# Fitting a helical minibinder to Fas apoptotic inhibitory molecule 1

How can a pair of helices grip a surface made largely of loops? This site on Fas apoptotic inhibitory molecule 1 mixes hydrophobic side chains with charges and exposed backbone. A binder has to cover the greasy parts while compensating polar groups for the water they lose.

The target sequence: MAKSDLVADWDVELSDKMHKIQFEHGSLSGKRVIWVDDEEVMRKDFVFDLVGSETFNLMGNRMKISISCEGFDYMYTLTVNNVNLEKFTKQQSLLLQTWNFEDRGNKHRVVLEKDSLDVWADGKKVETQIEFVNDGTVTHFTLEPDKSAWIMAGHSGKRKVGMVYKLVIDGCEIKTEDS

The starting binder, 68 residues long: SRRLTPEERAELEREEYRMRREETRLWNQLIEVENSEDGDEELADELYEQAKELYHERLAVMERLRQN

Backbone model:
Amino acid sequence: MAKSDLVADWDVELSDKMHKIQFEHGSLSGKRVIWVDDEEVMRKDFVFDLVGSETFNLMGNRMKISISCEGFDYMYTLTVNNVNLEKFTKQQSLLLQTWNFEDRGNKHRVVLEKDSLDVWADGKKVETQIEFVNDGTVTHFTLEPDKSAWIMAGHSGKRKVGMVYKLVIDGCEIKTEDS
Amino acid sequence: SRRLTPEERAELEREEYRMRREETRLWNQLIEVENSEDGDEELADELYEQAKELYHERLAVMERLRQN
Repeated sequence: MAKSDLVADWDVELSDKMHKIQFEHGSLSGKRVIWVDDEEVMRKDFVFDLVGSETFNLMGNRMKISISCEGFDYMYTLTVNNVNLEKFTKQQSLLLQTWNFEDRGNKHRVVLEKDSLDVWADGKKVETQIEFVNDGTVTHFTLEPDKSAWIMAGHSGKRKVGMVYKLVIDGCEIKTEDS
Repeated sequence: SRRLTPEERAELEREEYRMRREETRLWNQLIEVENSEDGDEELADELYEQAKELYHERLAVMERLRQN
């Protein structure tokens, strides 16, 4: 189905994946349509008020799309948990450590939430075991039935570097592609 | 140190978690301040000392958990 009145397209990084949020708005009809990852999640074909907001939940986060007017132009914004998208994106980049890599032709995404030490593998939260070691932690998990993995978290001792995170799968360190 | 009861271990685990969350917040604030064009060096120094102090306190808790 064509998105004939598309006015906004936002990327939102969450622990499970990078989500795409798209918004349609009819400047005369007040039409509002919300798309999440190319799936329609809300449609209003006519809305008397041409400005306002729409809310929805995504992975336990409260999303709000706001429509406002400045002169003759509409402005569209997305907030996540009452934080504008730019600030939220920065917060996520600091909270999440992400590894994107390829193993035997298959693409994988592993995400560590730095505060909880929860691990997400290919969109799913996995069972973990935390081991406390000298100067840090090692979080153990299984990527596949025959692949043991662990993430070391420790302080580098350098102010400009801070905390460092290393992912090891079957004894091989995985380098991040988007560092 | 002597062996922890299950209740004592659970309390230390909760304490380590609370410290880890606050420490993460401080490190993130430091990164934001140091990357800012304003360059508030006094705030950055204060955040660094707070994060470092909390890190060392958390290490002591982690050592107790490691040794049991």

Every structure and every effect on binding here is a computational judgment, with nothing measured.

At the outset, the binder's Glu16, Met62, Leu65 and Arg66 gather around target Phe132, while its Glu34, Asp45 and Tyr48 meet target Arg159. Each round mutates the parent, meaning the best design so far.

## 1. W27V

Would W27V bind more weakly than the parent, or more strongly? More weakly, the prediction says. Binder Trp27, in helix 1, rests against target His155, and with valine there is no reliable placement of the binder. A small branched side chain probably cannot fill the ring's space.

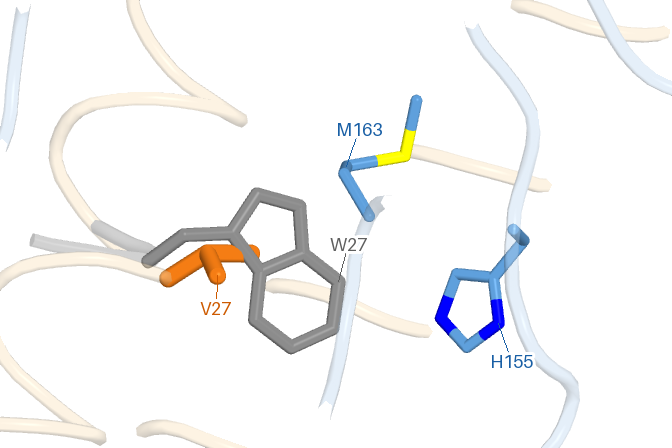
W27V near target His155 and Met163, with the old side chain gray, the new one orange and target residues blue. Here and below, any dashes link polar atoms that lie close in one sampled model; the text counts only contacts that most of the models share.

## 2. E16A

Is the E16A version a better binder? No, it is predicted to be poorer. Glu16 in helix 1 lies against target Phe132, whereas alanine makes no lasting contact. The binder shifts, and its Arg20 trades a backbone hydrogen bond to target Asp115 for a salt bridge. Glutamate's length may help hold the original placement.

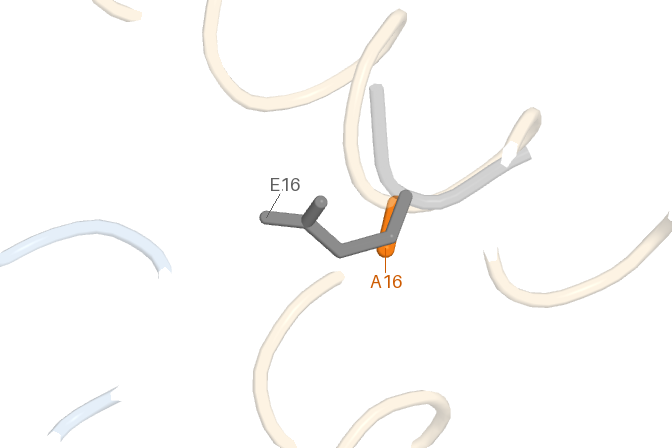
E16A, with the old binder laid onto the new pose and no target residue close enough to draw.

## 3. R20K

Is R20K likely to strengthen binding? No, it is computed to be neutral, so the parent stays. Arg20 in helix 1 bonds to the backbone of target Asp115 and leans on target Leu117; lysine simply rests against Asp115. The binder shifts, and new salt bridges from its Glu41 to target Arg159 and Lys160 may compensate.

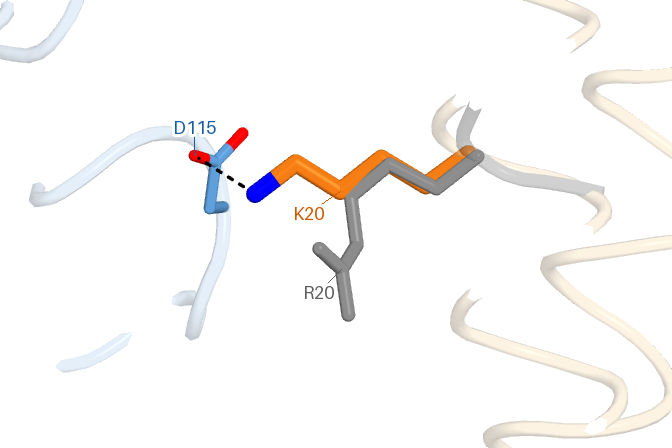
R20K beside target Asp115, with the old binder laid onto the new pose.

## 4. Y48W and M62W

Do Y48W and M62W together improve or worsen binding? They worsen it, as modelled. In helix 2, Tyr48 meets target Arg159, and Met62 meets target Phe132 and Gly136. With both tryptophans, the binder's position becomes uncertain. Crowding is plausible, but we cannot assign it to either mutation.

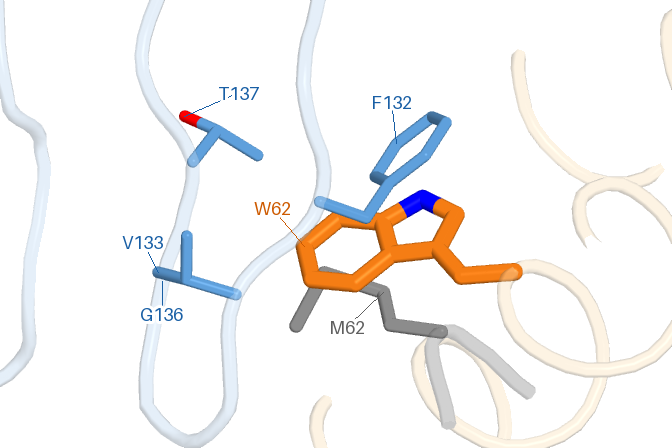
M62W near target Phe132, Val133, Gly136 and Thr137.

## 5. A44T and Y55W

Would A44T with Y55W loosen or tighten binding? Probably neither; the predictions are roughly equal, and neither mutation is kept. In helix 2, Ala44 only grazes target Arg159, while threonine hydrogen-bonds to it. Binder Trp55 keeps tyrosine's contact with target His155 but lacks its bond to the backbone of target Asp135. Gain and loss may cancel.

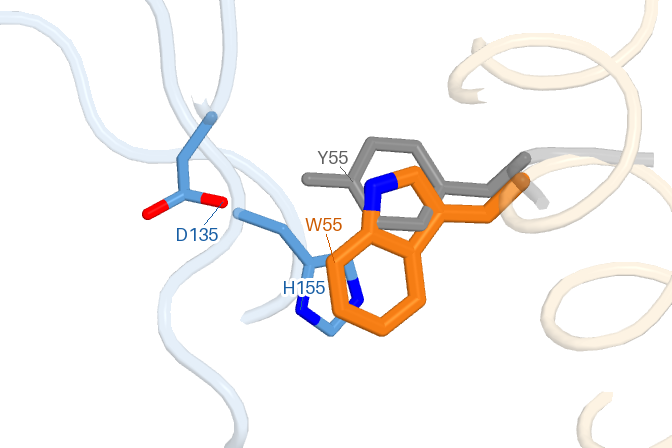
Y55W beside target Asp135 and His155.

## 6. M62S

Does M62S make a better binder than the parent? No, a far poorer one is predicted. Methionine covers target Phe132 and Gly136, and with serine no dependable arrangement emerges. A short polar side chain presumably cannot replace that hydrophobic packing.

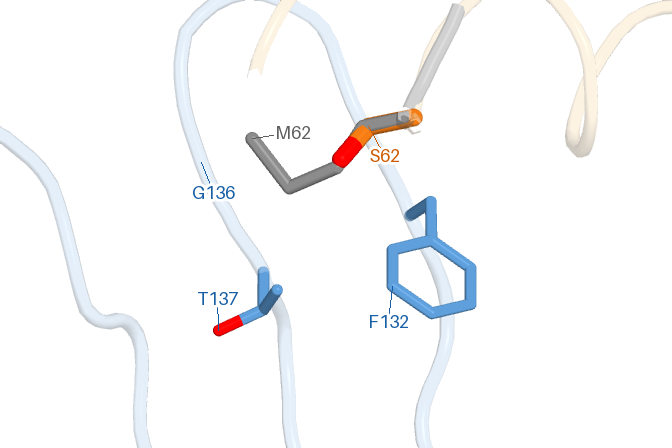
M62S laid onto the earlier design's pose, near target Phe132, Gly136 and Thr137.

## 7. E34Q

Should we expect E34Q to strengthen binding? No, it comes out neutral in the prediction and is not kept. Glu34 in helix 1 forms a salt bridge with target Arg159, and glutamine replaces it with a hydrogen bond. A neutral partner of similar shape apparently suffices.

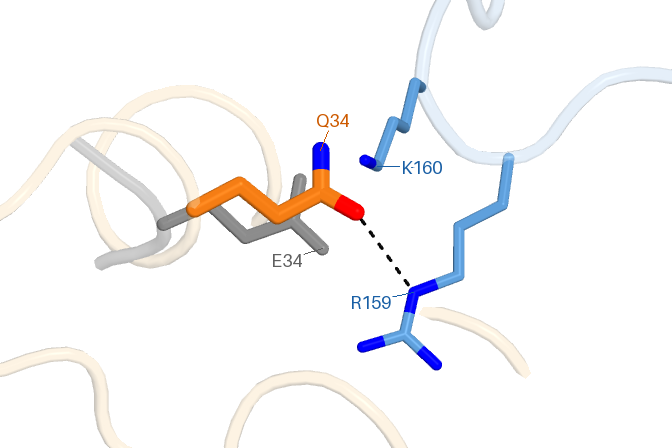
E34Q beside target Arg159 and Lys160.

## 8. A44Y

Does A44Y help or hurt? It hurts predicted binding. Where alanine hardly reaches the target, tyrosine lies against target Arg159 and Lys160 and bonds to the Arg159 backbone. However, binder Glu34 loses its salt bridge to that arginine, so the new contacts may displace a more useful one.

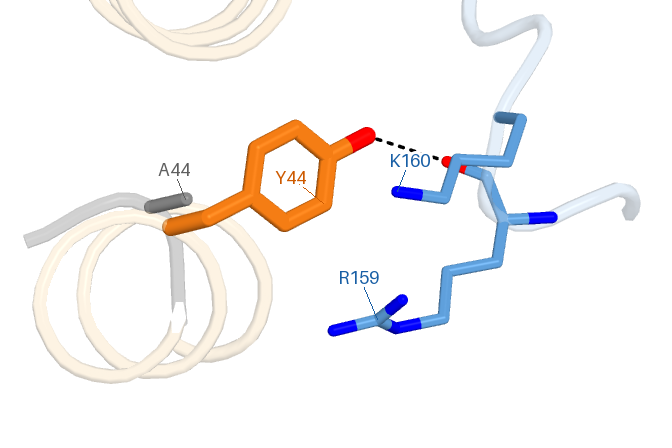
A44Y beside target Arg159 and Lys160.

## 9. R66A

Would R66A bind more weakly or more strongly? More strongly, by prediction, and it becomes the parent. At the end of helix 2, Arg66 touches target Phe132 and Val133 and hydrogen-bonds to Asn134; alanine keeps only Val133. Binder Glu13 gains contact with Phe132 as binder Met62 loses it, and binder Tyr55 gives up its backbone bond to target Asp135. These contacts do not readily explain the gain.

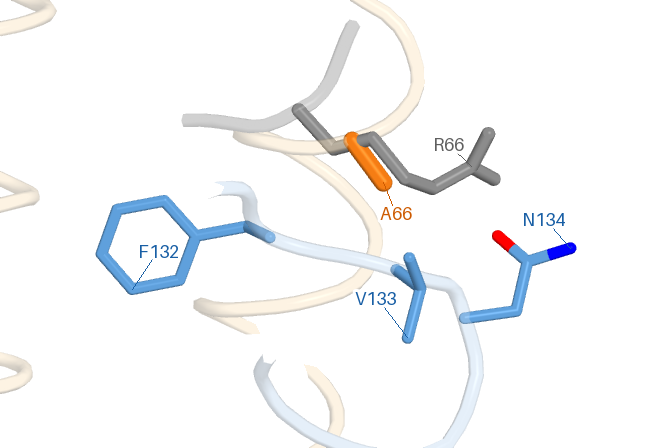
R66A near target Phe132, Val133 and Asn134.

## 10. M62F

Is the M62F version better than this new parent? No, its computed binding is poorer. Binder Met62 now touches target Gly136, while phenylalanine meets target Phe132 instead. Farther off, binder Arg20 loses a backbone bond to target Ser116, and binder Arg21 leaves target Asp115. The rigid ring may unsettle the fit elsewhere.

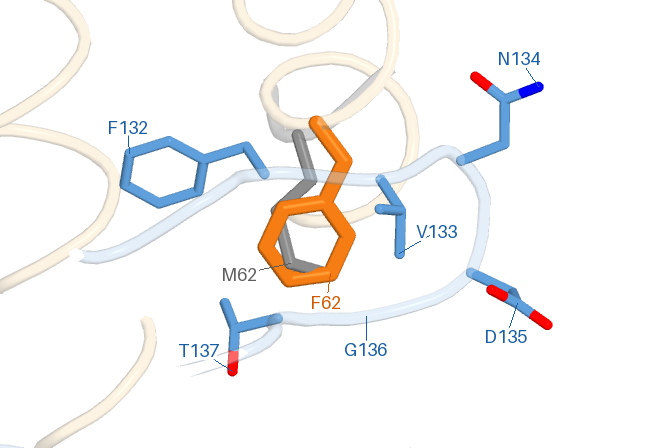
M62F beside the target stretch from Phe132 to Thr137.

## 11. T24V

Is T24V likely to strengthen binding? Yes, the predicted gain is large, and the mutation is carried forward. Thr24 in helix 1 sits against target Asp115; valine sits against target Lys114. Binder Met62 also regains target Phe132 as binder Glu13 leaves it. Swapping a hydroxyl for a methyl may suit lysine's hydrocarbon stem and avoid burying a polar group.

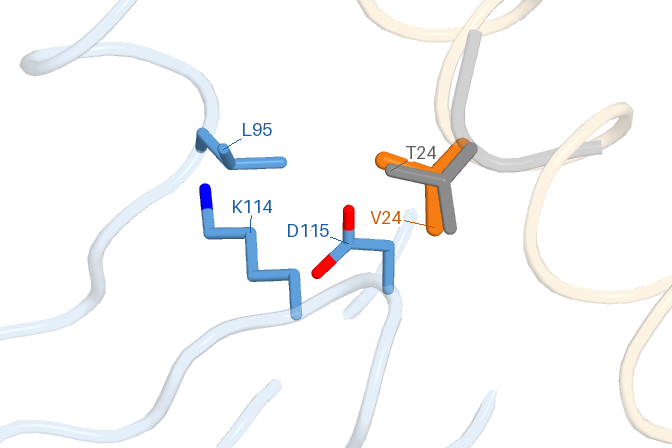
T24V near target Leu95, Lys114 and Asp115.

## 12. R58Q

Can you tell whether R58Q improves or worsens binding? It worsens it greatly in the prediction. Arg58 in helix 2 merely brushes target Met163, and glutamine has no consistent contact, which hardly explains so large a drop. The cause may be indirect: despite new salt bridges elsewhere, binder Glu16 leaves target Phe132, and binder Arg20 loses its bond to target Ser116.

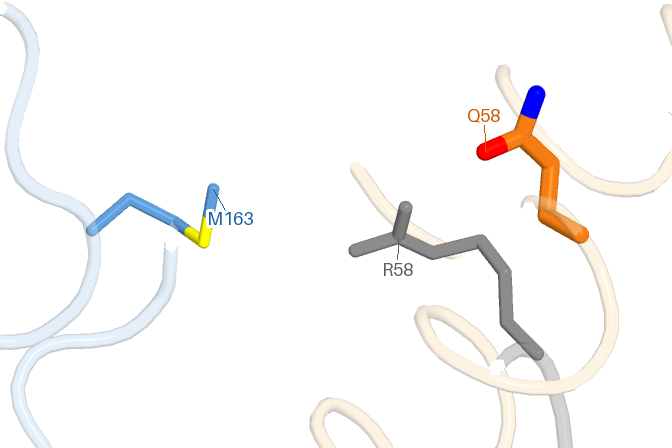
R58Q near target Met163.

## 13. Y48F

Would Y48F give weaker binding, or stronger? Weaker, as computed. Both rings lie against target Arg159, so the contacts leave the result unexplained. Phenylalanine lacks tyrosine's hydroxyl, and some polarity may be useful beside this charged loop.

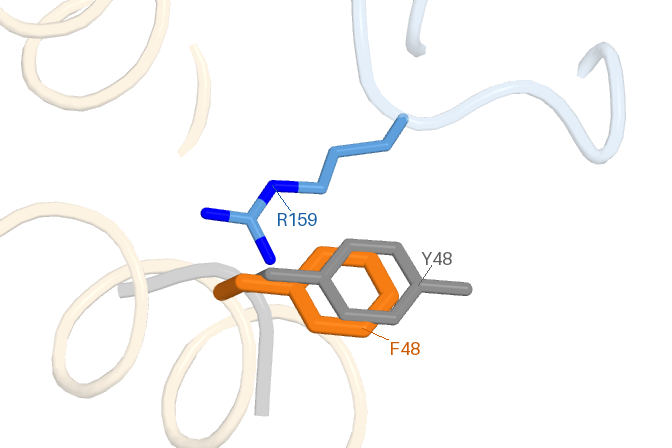
Y48F beside target Arg159.

## 14. Y48W

Does Y48W alone make a better binder? No, it is predicted to be on par, and tyrosine stays. Tryptophan keeps target Arg159 and adds target His155, while binder Asn28 loses a backbone bond to target Leu94. Like tyrosine, tryptophan is an aromatic with a polar group, which may be why it is tolerated.

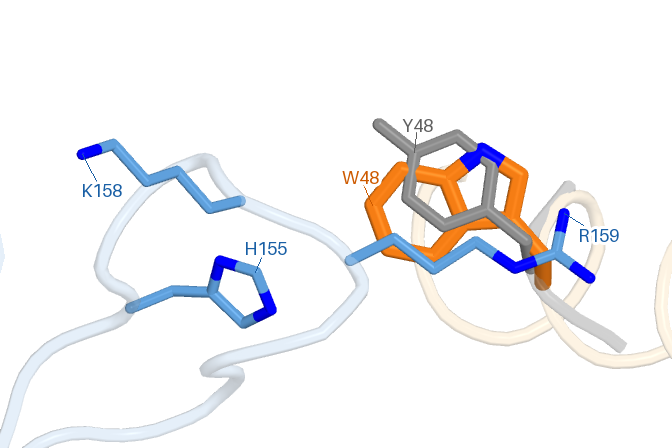
Y48W near target His155, Lys158 and Arg159.

## 15. W27Y and Y55A

Are W27Y and Y55A together likely to strengthen binding? Yes, predicted binding improves, and both enter the parent. Binder Trp27 rests on target His155 and Met163, whereas tyrosine hydrogen-bonds to the backbone of target Arg159 and Gly162. Binder position 55 still touches His155 as alanine, and binder Glu23 and Leu59 now reach that histidine too. Smaller side chains may let the loop settle closer, but neither mutation can take the credit alone.

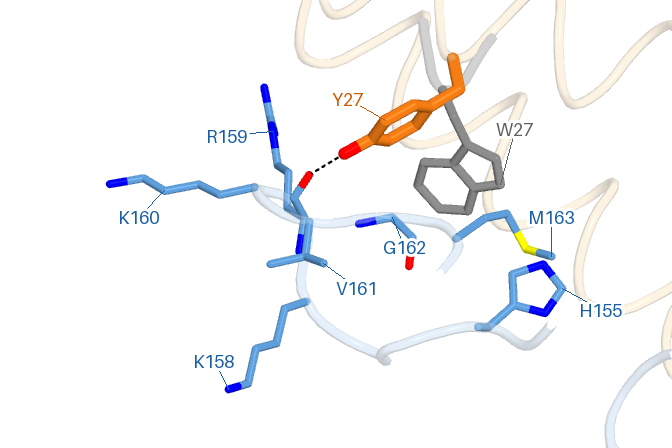
W27Y near target His155 and the stretch from Lys158 to Met163.

## 16. E34H

Does E34H improve or worsen binding? It makes modelled binding much worse. Glutamate's salt bridge with target Arg159 gives way to histidine resting on target Lys160, and binder Tyr27 loses its bond to the Arg159 backbone. Since glutamine is tolerated in round 7, bonding to this arginine seems to matter more than negative charge.

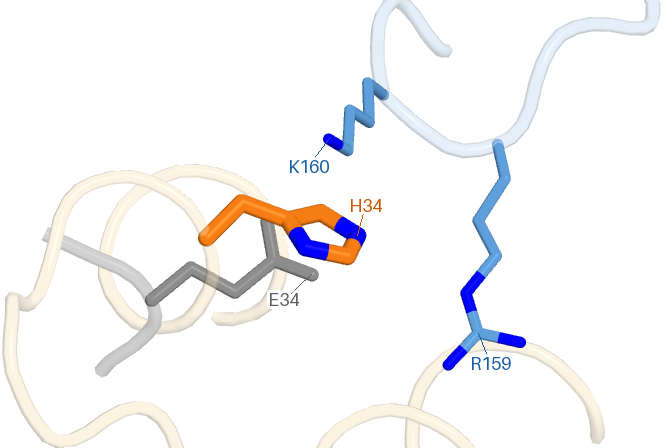
E34H beside target Arg159 and Lys160.

## 17. R20E

Would R20E bind more weakly than the parent, or more strongly? Far more weakly, the prediction says. Arginine bonds to the backbone of target Asp115 and Ser116 and lies along Leu117; with glutamate, the binder finds no convincing position. Unlike arginine or lysine, glutamate cannot donate hydrogen bonds to carbonyls, and it may repel Asp115.

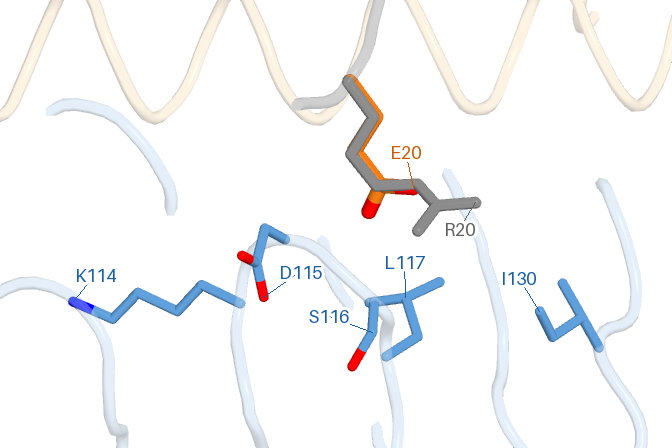
R20E laid onto the earlier design's pose, near target Asp115, Ser116 and Leu117.

## 18. M62Y

Is the M62Y version a better binder? No, it is predicted to be far poorer. Tyrosine keeps methionine's contacts with target Phe132 and Gly136 and adds Asp135 and Thr137, while binder Leu59 loses target His155. A stiff ring with a polar tip may fit this spot badly even while touching more of it.

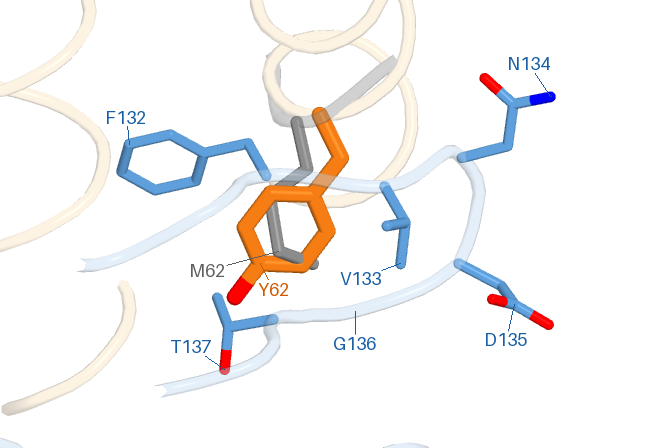
M62Y beside the target stretch from Phe132 to Thr137.

## What this target wants

The best design carries T24V, W27Y, Y55A and R66A. It is predicted to bind far better than the start, with a confidently modelled interface.

Its sequence: SRRLTPEERAELEREEYRMRREEVRLYNQLIEVENSEDGDEELADELYEQAKELAHERLAVMERLAQN

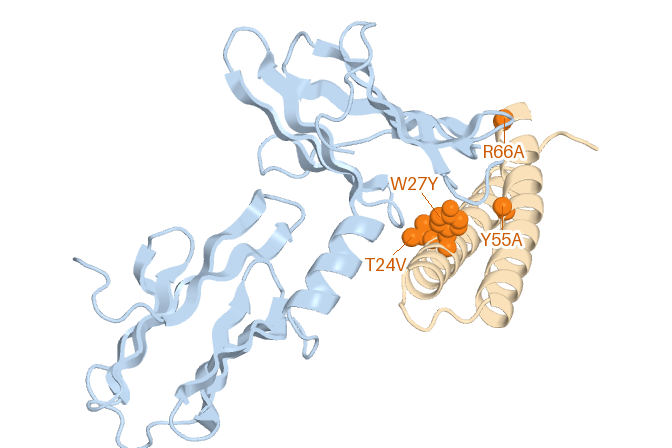
The final complex, with the target pale blue, the binder pale orange and side chains that differ from the start as orange spheres.

Around target Phe132, the predictions favor flexible, hydrophobic Met62 on the binder, accompanied by Glu16 and a small Ala66. Along target Lys114 to Leu117, they favor nonpolar valine at binder position 24 and a positive hydrogen-bond donor at 20, either arginine or, in the starting design, lysine.

At target Arg159, they favor glutamate or glutamine at binder position 34 and tyrosine or tryptophan at 48. Nearby, binder Tyr27 reaches the loop's backbone and is favored together with Ala55.

On the binder, the predictions argue against serine or aromatic rings at 62, a negative charge at 20, valine at 27, histidine at 34, tyrosine at 44 and phenylalanine at 48. They also favor leaving Glu16 and Arg58 intact, even though Arg58 scarcely meets the target.